Minibinder variants against YceD

The target is large ribosomal RNA subunit accumulation protein YceD, from Saccharospirillaceae.

Target sequence: MSNFELPDRVNPYQLADKLTLLEGVISAKRLKRLDETTAGIDESAQVSLRFDRDESGRRLIFGHVTAIVNLQCQRCLQVYGSKLDGDFTLTLVYNDEMAKALPAHLDALLLLPDALLDVADIVEEELLLSLPMHAMHPDSECRIETQFGTDESKGSPEKAPNPFDVLKVLK

Starting binder: MEDKFKIFEEFLERFLKRLELLGFYDEEVYSIFLYKLKFVLKALKRGKDPDDIDDLMQELLKEYFREVRRHRNIKRKR

Structure prediction before any mutation:
Amino acid sequence: MSNFELPDRVNPYQLADKLTLLEGVISAKRLKRLDETTAGIDESAQVSLRFDRDESGRRLIFGHVTAIVNLQCQRCLQVYGSKLDGDFTLTLVYNDEMAKALPAHLDALLLLPDALLDVADIVEEELLLSLPMHAMHPDSECRIETQFGTDESKGSPEKAPNPFDVLKVLK
Amino acid sequence: MEDKFKIFEEFLERFLKRLELLGFYDEEVYSIFLYKLKFVLKALKRGKDPDDIDDLMQELLKEYFREVRRHRNIKRKR
């Protein structure tokens, strides 16, 4: 548990060589892309970044981030707080040869060894990847779900509330 | 019917906005994404659960962002 504001920029090659763990927060003001695509962010994101090396000598960043973002529920249209929780691993590469050599399941982060990493950028990317595409309350918390949703998908669940009905209309 | 159409439009709009915010701008990778999106839509037409649709689209987004990072690195040498 840490309320340290993480630094804006770091050299991740140096941190990986020192096997560094950074834990702290990224304030909402540093998450502008996330703020733009949500109903807002009231609290700091909680972040853990472990800079490490594997047995092959690759330099890695292991990240864990949690945040509460305000989203508009697509069922009831009320704004609610949604908890995002993401894990990510980035592999530092500084040229095409290294990128080509990575196993397909590893995420590359291109950065020259003397360049600085904007810490909020990689954290915000994971949060953006973790946002639901169709935001909804937990089923039990939604105020109007039972009034309007009782007829859809009943007994005849062919394509009830799904995009395929739209495709039929558009053909 | 119209609710389903609106839900799908909002779903797609959010997906495209997310790609924009992530800085995805590579026509070749975008074409691969659109091609794979057709398979997702085909699965949706077969009656997949809307929650499964959201999960599939989030997985698709993560997969393509990984490919954008790898593909972009290769092209930076030019």
């Amino acid at each position: 548990m840490s309320n340290f504001e993480l630094p804006d920029r770091v050299n991740p090659y140096q941190l990986a060589d020192k096997l560094t763990l950074l834990e702290g927060v990224i304030s909402a003001k540093r998450l502008k892309r996330l703020d733009e695509t949500t109903a807002g962010i009231d609290e700091s994101a909680q972040v853990s970044l472990r800079f490490d090396r594997d047995e092959s000598g690759r330099r890695l960043i292991f990240g864990h981030v949690t945040a509460i973002v305000n989203l508009q529920c697509q069922r009831c249209l009320q704004v609610y707080g949604s908890k995002l929780d993401g894990d990510f691993t980035l592999t530092l590469v500084y040229n095409d040869e290294m990128a080509k050599a990575l196993p397909a399941h590893l995420d590359a982060l291109l950065l020259l060894p003397d360049a600085l990493l904007d810490v909020a950028d990689i954290v915000e990317e994971e949060l953006l990847l973790s946002l639901p595409m169709h935001a909804m309350h937990p089923d039990s918390e939604c105020r109007i779900e039972t009034q309007f949703g009782t007829d859809e998908s009943k007994g005849s669940p062919e394509k009830a509330p799904n995009p395929f009905d739209v495709l039929k209309v558009l053909k | 019917m119209e609710d389903k159409f609106k839900i799908f439009e909002e779903f797609l709009e959010r997906f495209l906005k997310r790609l924009e915010l992530l800085g995805f701008y590579d026509e070749e990778v975008y074409s691969i994404f659109l091609y794979k999106l057709k398979f997702v839509l085909k699965a949706l037409k077969r009656g997949k659960d809307p929650d499964d649709i959201d999960d599939l689209m989030q997985e698709l987004l993560k997969e393509y962002f990984r490919e954008v990072r790898r593909h972009r690195n290769i092209k930076r040498k030019r």

All structures and binding changes here are computed predictions, not laboratory measurements.

1. L61K with K77M is predicted to diminish binding. In the starting binder's third helix, Leu61 rests against the target's Leu129 and Met133, and Lys77 against its Asp96. The variant has no reliable pose, so any explanation is an inference, but lysine would bring a charge into a hydrophobic contact. The starting design remains the running best.

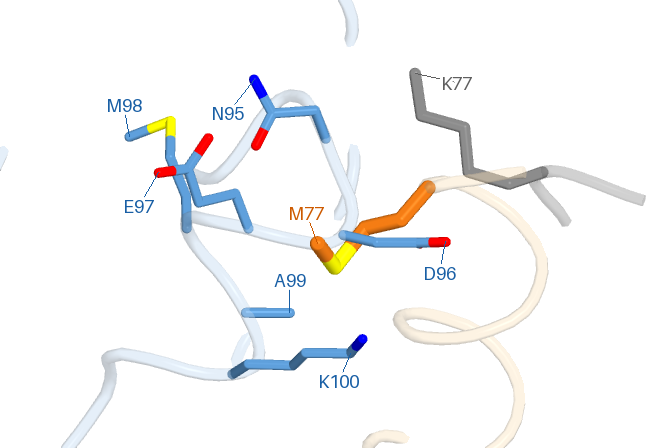
K77M near the target's Asp96 and Lys100, laid onto the earlier pose, with the old side chain gray, the new one orange and target residues blue. The close-ups each come from a single predicted structure, whose polar contacts are dashed; a bond that most other predictions lack is treated as absent in the text.

2. L22Q with L44F is expected to give a much weaker binder and is dropped. Leu22, in the binder's first helix, lies against the target's Glu125 and Leu128, while Leu44, in the second, has no steady target contact. The model cannot place this variant confidently. Polar glutamine may cover Leu128 poorly, or phenylalanine may crowd the binder's fold.

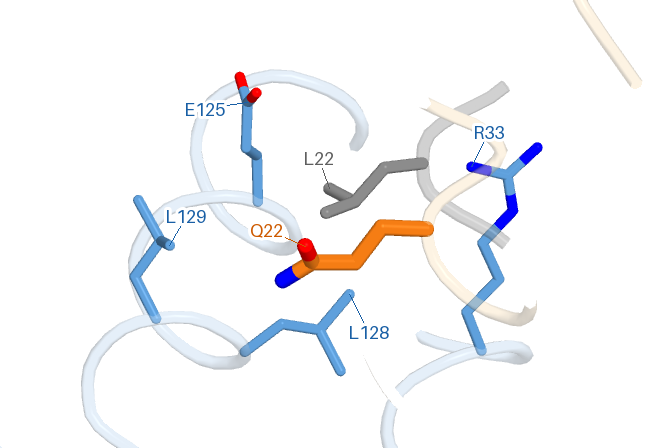
L22Q beside the target's Arg33, Glu125, Leu128 and Leu129.

3. The variant carrying F8W and Q58H is predicted to bind worse. The binder's Phe8 makes no lasting target contact, and its Gln58 only grazes the target from Leu129 to Met133. These sparse contacts do not explain the loss, and the new pose is uncertain. Neither mutation is kept.

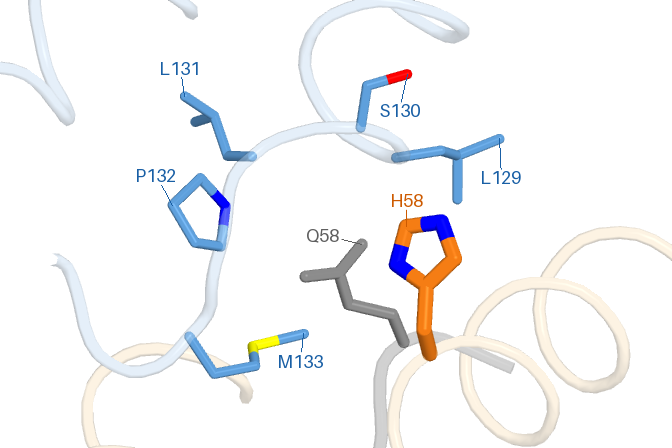
Q58H, laid onto the earlier pose, near target residues Leu129 to Met133.

4. Together, L41F, Q58R and R78Q are predicted to boost binding, and this variant becomes the running best. Binder positions 41, in the second helix, and 78, at the tail, lack steady target contacts before and after. Arg58 skims the same stretch that glutamine did. The pose shifts, and the binder's Arg18 loses its packing against the target's Met133. The contacts offer no clear reason for the gain.

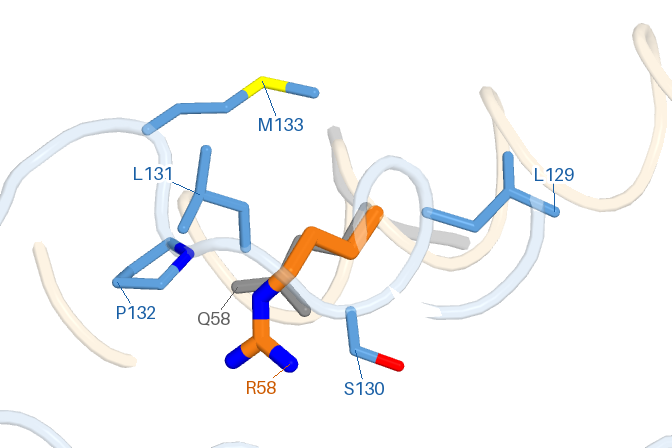
Q58R alongside target residues Leu129 to Met133.

5. R18K with K77N is far less likely to bind, by the model, and is discarded. The binder's Arg18 hydrogen-bonds to the target backbone at Leu128, Leu131 and Pro132. Lysine keeps the charge but lacks the broad guanidinium group that can bridge neighboring carbonyls. That is a plausible cause, although the pose is unresolved and Lys77, which touches the target's Asp96, changes too.

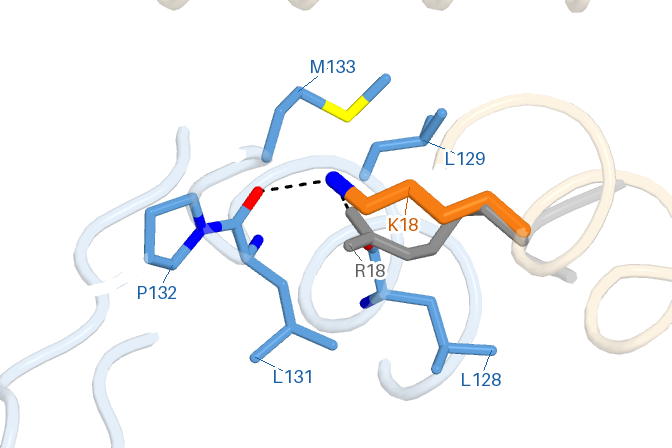
R18K near the target's Leu128, Leu131, Pro132 and Met133.

6. R58M with R66K is predicted to bind much worse, leaving variant 4 as the running best. The binder's Arg58 touches the target only lightly, while its Arg66 forms a salt bridge with the target's Asp107. Lysine could in principle keep that pairing. No dependable pose emerges, and the old contacts do not account for so large a loss.

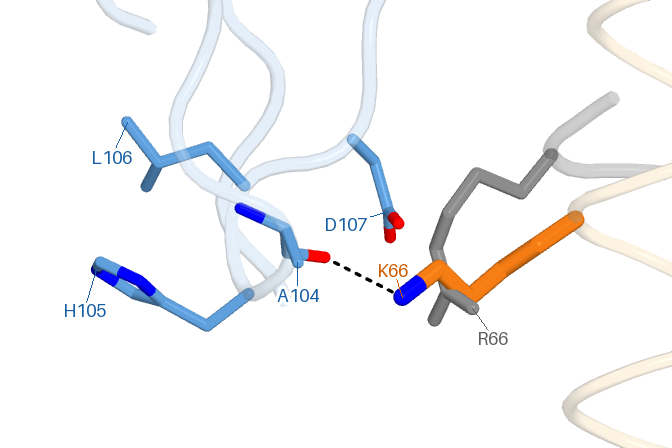
R66K beside target residues Ala104 to Asp107.

7. R66E with R70E is expected to make a far weaker binder and is not kept. Besides Arg66's salt bridge to the target's Asp107, the running best has hydrogen bonds from Arg70 to the target backbone at Ala99 and Leu106. The variant's placement is uncertain, but glutamate cannot donate those bonds, and added negative charge near Asp107 is probably repelled.

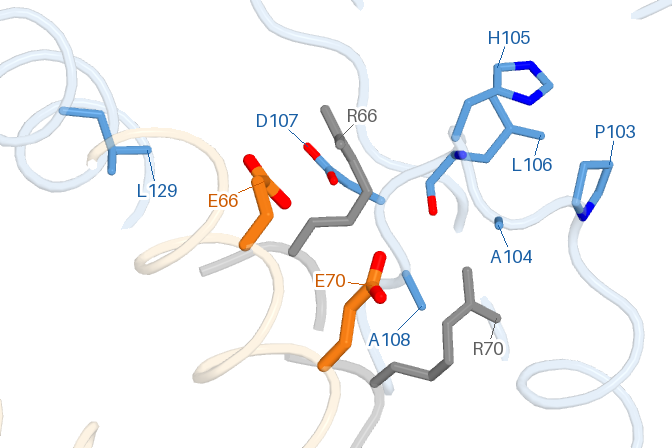
R70E and R66E, laid onto the earlier pose, near target residues Pro103 to Ala108.

8. The pair F11A and R66I is predicted to diminish binding and is set aside. In the binder's first helix, Phe11 covers the target's Met133 and His134, a surface that alanine is probably too small to fill. Isoleucine also gives up the salt bridge to the target's Asp107. The pose is unreliable, and the two effects cannot be separated.

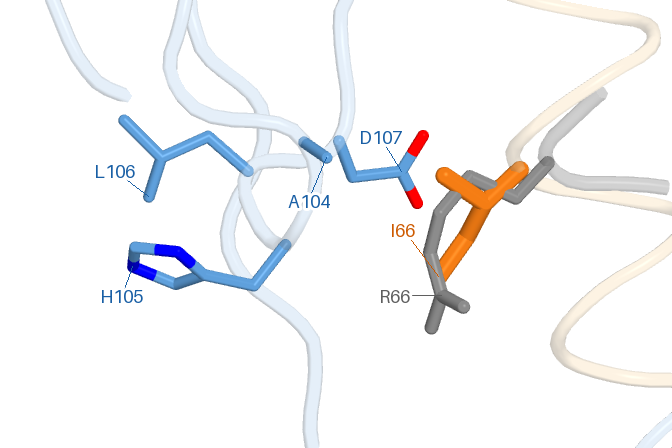
R66I next to target residues Ala104 to Asp107.

9. D54L with I74V is much less likely to bind, by the model, so the running best stands. Asp54, in the binder's third helix, hydrogen-bonds to the target backbone at Met133 and His134, whereas Ile74 only brushes the target's Asp96. With no settled pose to inspect, the likelier cause is leucine's inability to accept hydrogen bonds from that loop.

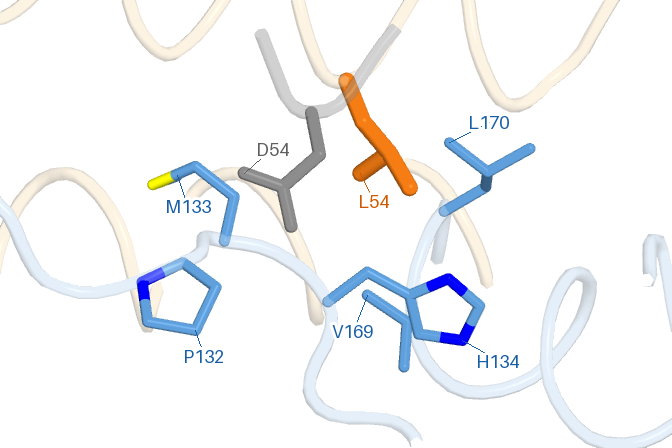
D54L near the target's Pro132, Met133 and His134.

10. Combining K17R, L21F and L61M is predicted to diminish binding sharply, and none is retained. The binder's Lys17 pairs with the target's Glu36, Leu21 nestles against Glu36, Thr37 and Leu128, and Leu61 meets Leu129 and Met133. Each mutation preserves charge or hydrophobicity, yet the model finds no convincing pose. Side-chain shape may therefore matter at one or more of these sites.

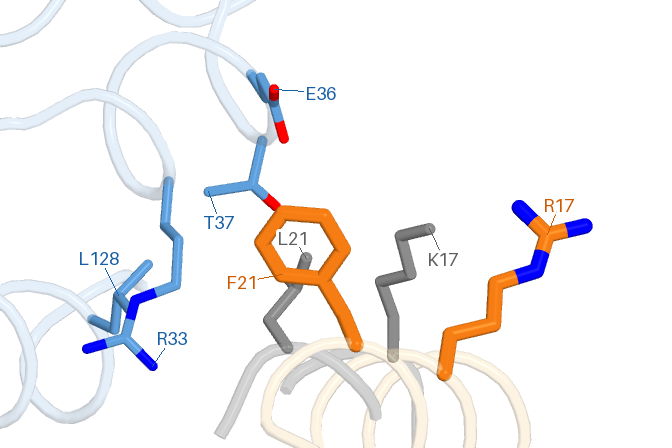
L21F and K17R beside the target's Arg33, Glu36, Thr37 and Leu128.

11. R18M with L22R is expected to be a much weaker binder and is dropped. Methionine cannot reproduce Arg18's hydrogen bonds to the target backbone, and arginine puts a charge where Leu22 meets the target's Leu128. The pose is again doubtful, but the result agrees with variants 2 and 5, which also alter these positions.

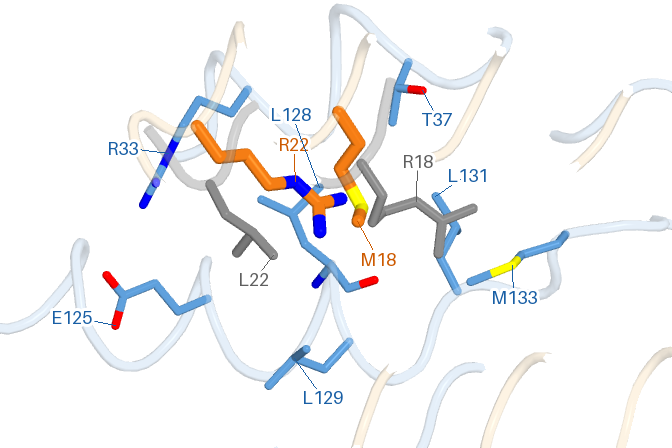
L22R and R18M, laid onto the earlier pose, near the target's Glu125, Leu128, Leu131 and Met133.

12. E10P with L61V is predicted to bind far worse and is not carried forward. The binder's Glu10 only skims the target's Gln74 and His134, but proline there could disrupt the first helix. Valine, shorter than Leu61, may fall short of the target's Leu129 and Met133. No trustworthy pose is available to check either idea.

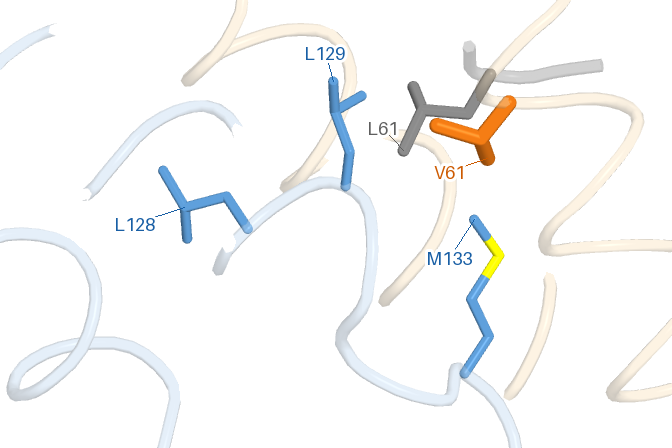
L61V, laid onto the earlier pose, near the target's Leu128, Leu129 and Met133.

13. K62R with I74E is expected to give a stronger binder and becomes the running best. Like the lysine before it, Arg62 lies against the target's Leu129, but it adds a salt bridge to Glu126 and a hydrogen bond to Ser130. Glu74 merely grazes the target's Leu110. As the pose shifts, the binder's Arg58 gains a hydrogen bond to the Ser130 backbone and its Arg70 reaches Leu102, while its Arg14 loses a hydrogen bond to Gln74. The new polar contacts plausibly help, though neither mutation is tested alone.

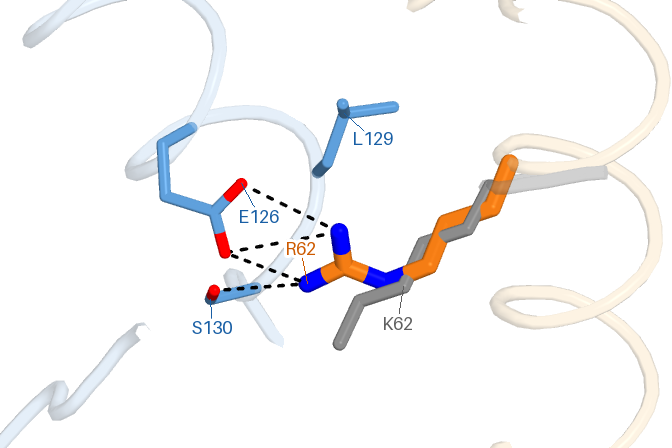
K62R with the target's Glu126, Leu129 and Ser130.

14. The variant with R18I, R58M and L61T is far less likely to bind, by the model, and is discarded. It removes the side chains through which Arg18 and Arg58 hydrogen-bond to the target backbone between Leu128 and Pro132. It also offers the target's Leu129 and Met133 a small, polar threonine. Any of these could contribute, and the pose is not well defined.

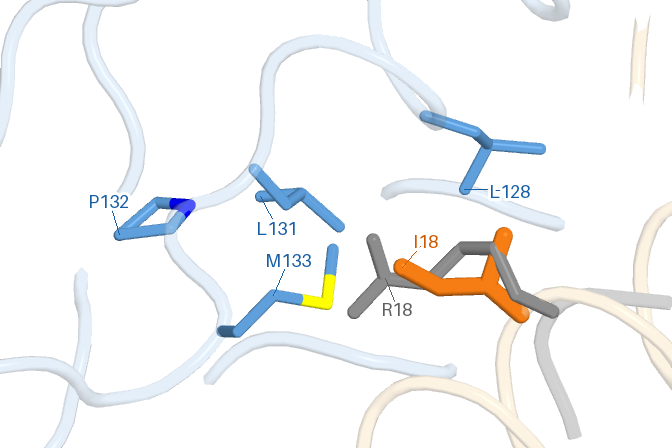
R18I near the target's Leu128, Leu131, Pro132 and Met133.

15. K17I, R66S and K77E together are predicted to bind worse, so variant 13 stays the running best. Ile17 gives up the salt bridge to the target's Glu36 and only brushes Thr37. Ser66 replaces the salt bridge and packing at the target's Asp107 with a hydrogen bond. Binder position 77 has no steady contact either way. A new salt bridge from the binder's Arg76 to the target's Asp121 apparently does not compensate.

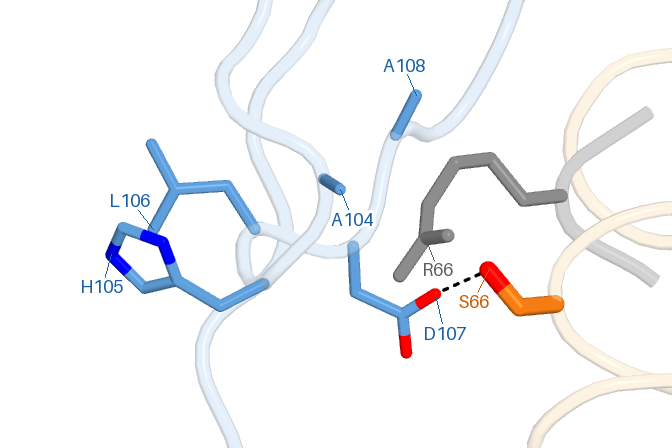
R66S beside target residues Ala104 to Ala108.

16. F15M with R66V is predicted to boost binding and becomes the running best. Met15 keeps phenylalanine's contact with the target's Met133. Val66 still rests against the target's Asp107 without the salt bridge, so that pairing appears dispensable. The binder's Arg69 gains packing against the target's Leu90 and Asp107, while its Met57 loses contact with Met133 and its Arg62 loses the hydrogen bond to Ser130. Better seating of Arg69 may help, but neither mutation can be credited alone.

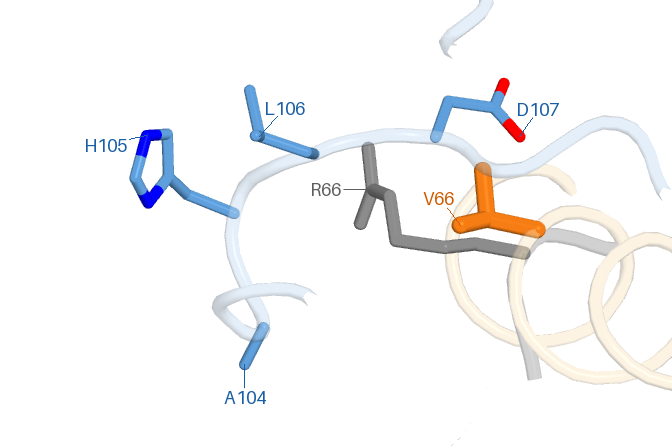
R66V next to target residues Ala104 to Asp107.

17. L12V with K38A is expected to be a much weaker binder, and neither mutation is kept. These positions, in the binder's first and second helices, have no steady target contact before or after. Yet the binder's Lys17, Leu21 and Arg58 lose packing against the target's Glu36, Arg33 and Pro132, respectively. The smaller side chains may alter how the helices support each other.

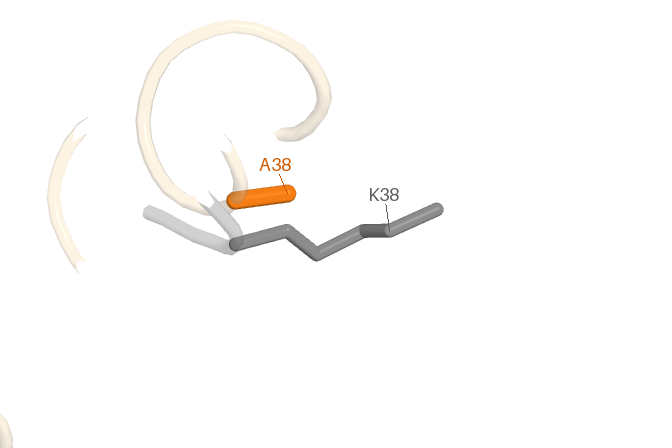
K38A, with the old binder laid onto the new pose and no target residue close enough to draw.

The overall best is variant 16, which carries F15M, L41F, Q58R, K62R, R66V, I74E and R78Q. It is predicted to bind far better than the starting design, and the model is confident in its interface.

Final binder: MEDKFKIFEEFLERMLKRLELLGFYDEEVYSIFLYKLKFVFKALKRGKDPDDIDDLMRELLREYFVEVRRHRNEKRKQ

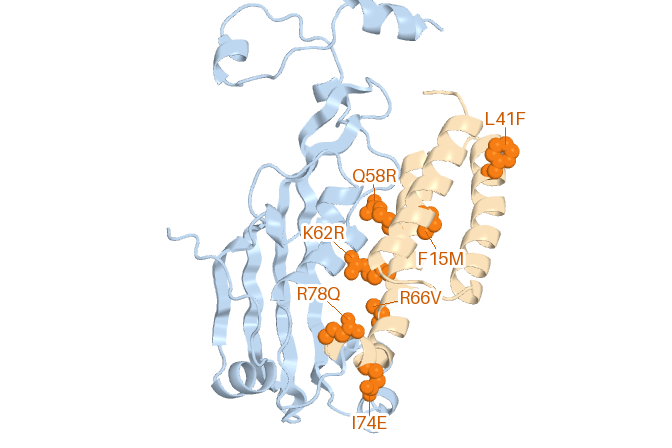
The final complex, with the target pale blue, the binder pale orange and side chains that differ from the start as orange spheres.

The predictions favor a binder whose first and third helices cover the target from Glu125 to His134, although no position was changed alone. Hydrophobic side chains suit the center: the binder's Phe11 and Met15 against the target's Met133, Leu21 and Leu22 against Leu128, and Leu61 and Phe65 against Leu129. Exposed target backbone calls for hydrogen-bonding partners, namely Arg18, Arg58 and Arg70 as donors and Asp54 as an acceptor. The target's acidic residues are met by positive ones: Lys17 for Glu36, Arg62 for Glu126, and Arg69 for Asp107 and Glu125. Binder position 66 can do without a charge, since valine serves there in the best design.

The predictions disfavor replacing the binder's Arg18, Asp54 or Leu61, placing polar residues at position 22, and putting acidic residues at 66 and 70 together. They also argue for caution with proline in the first helix and with shrinking side chains that make no target contact.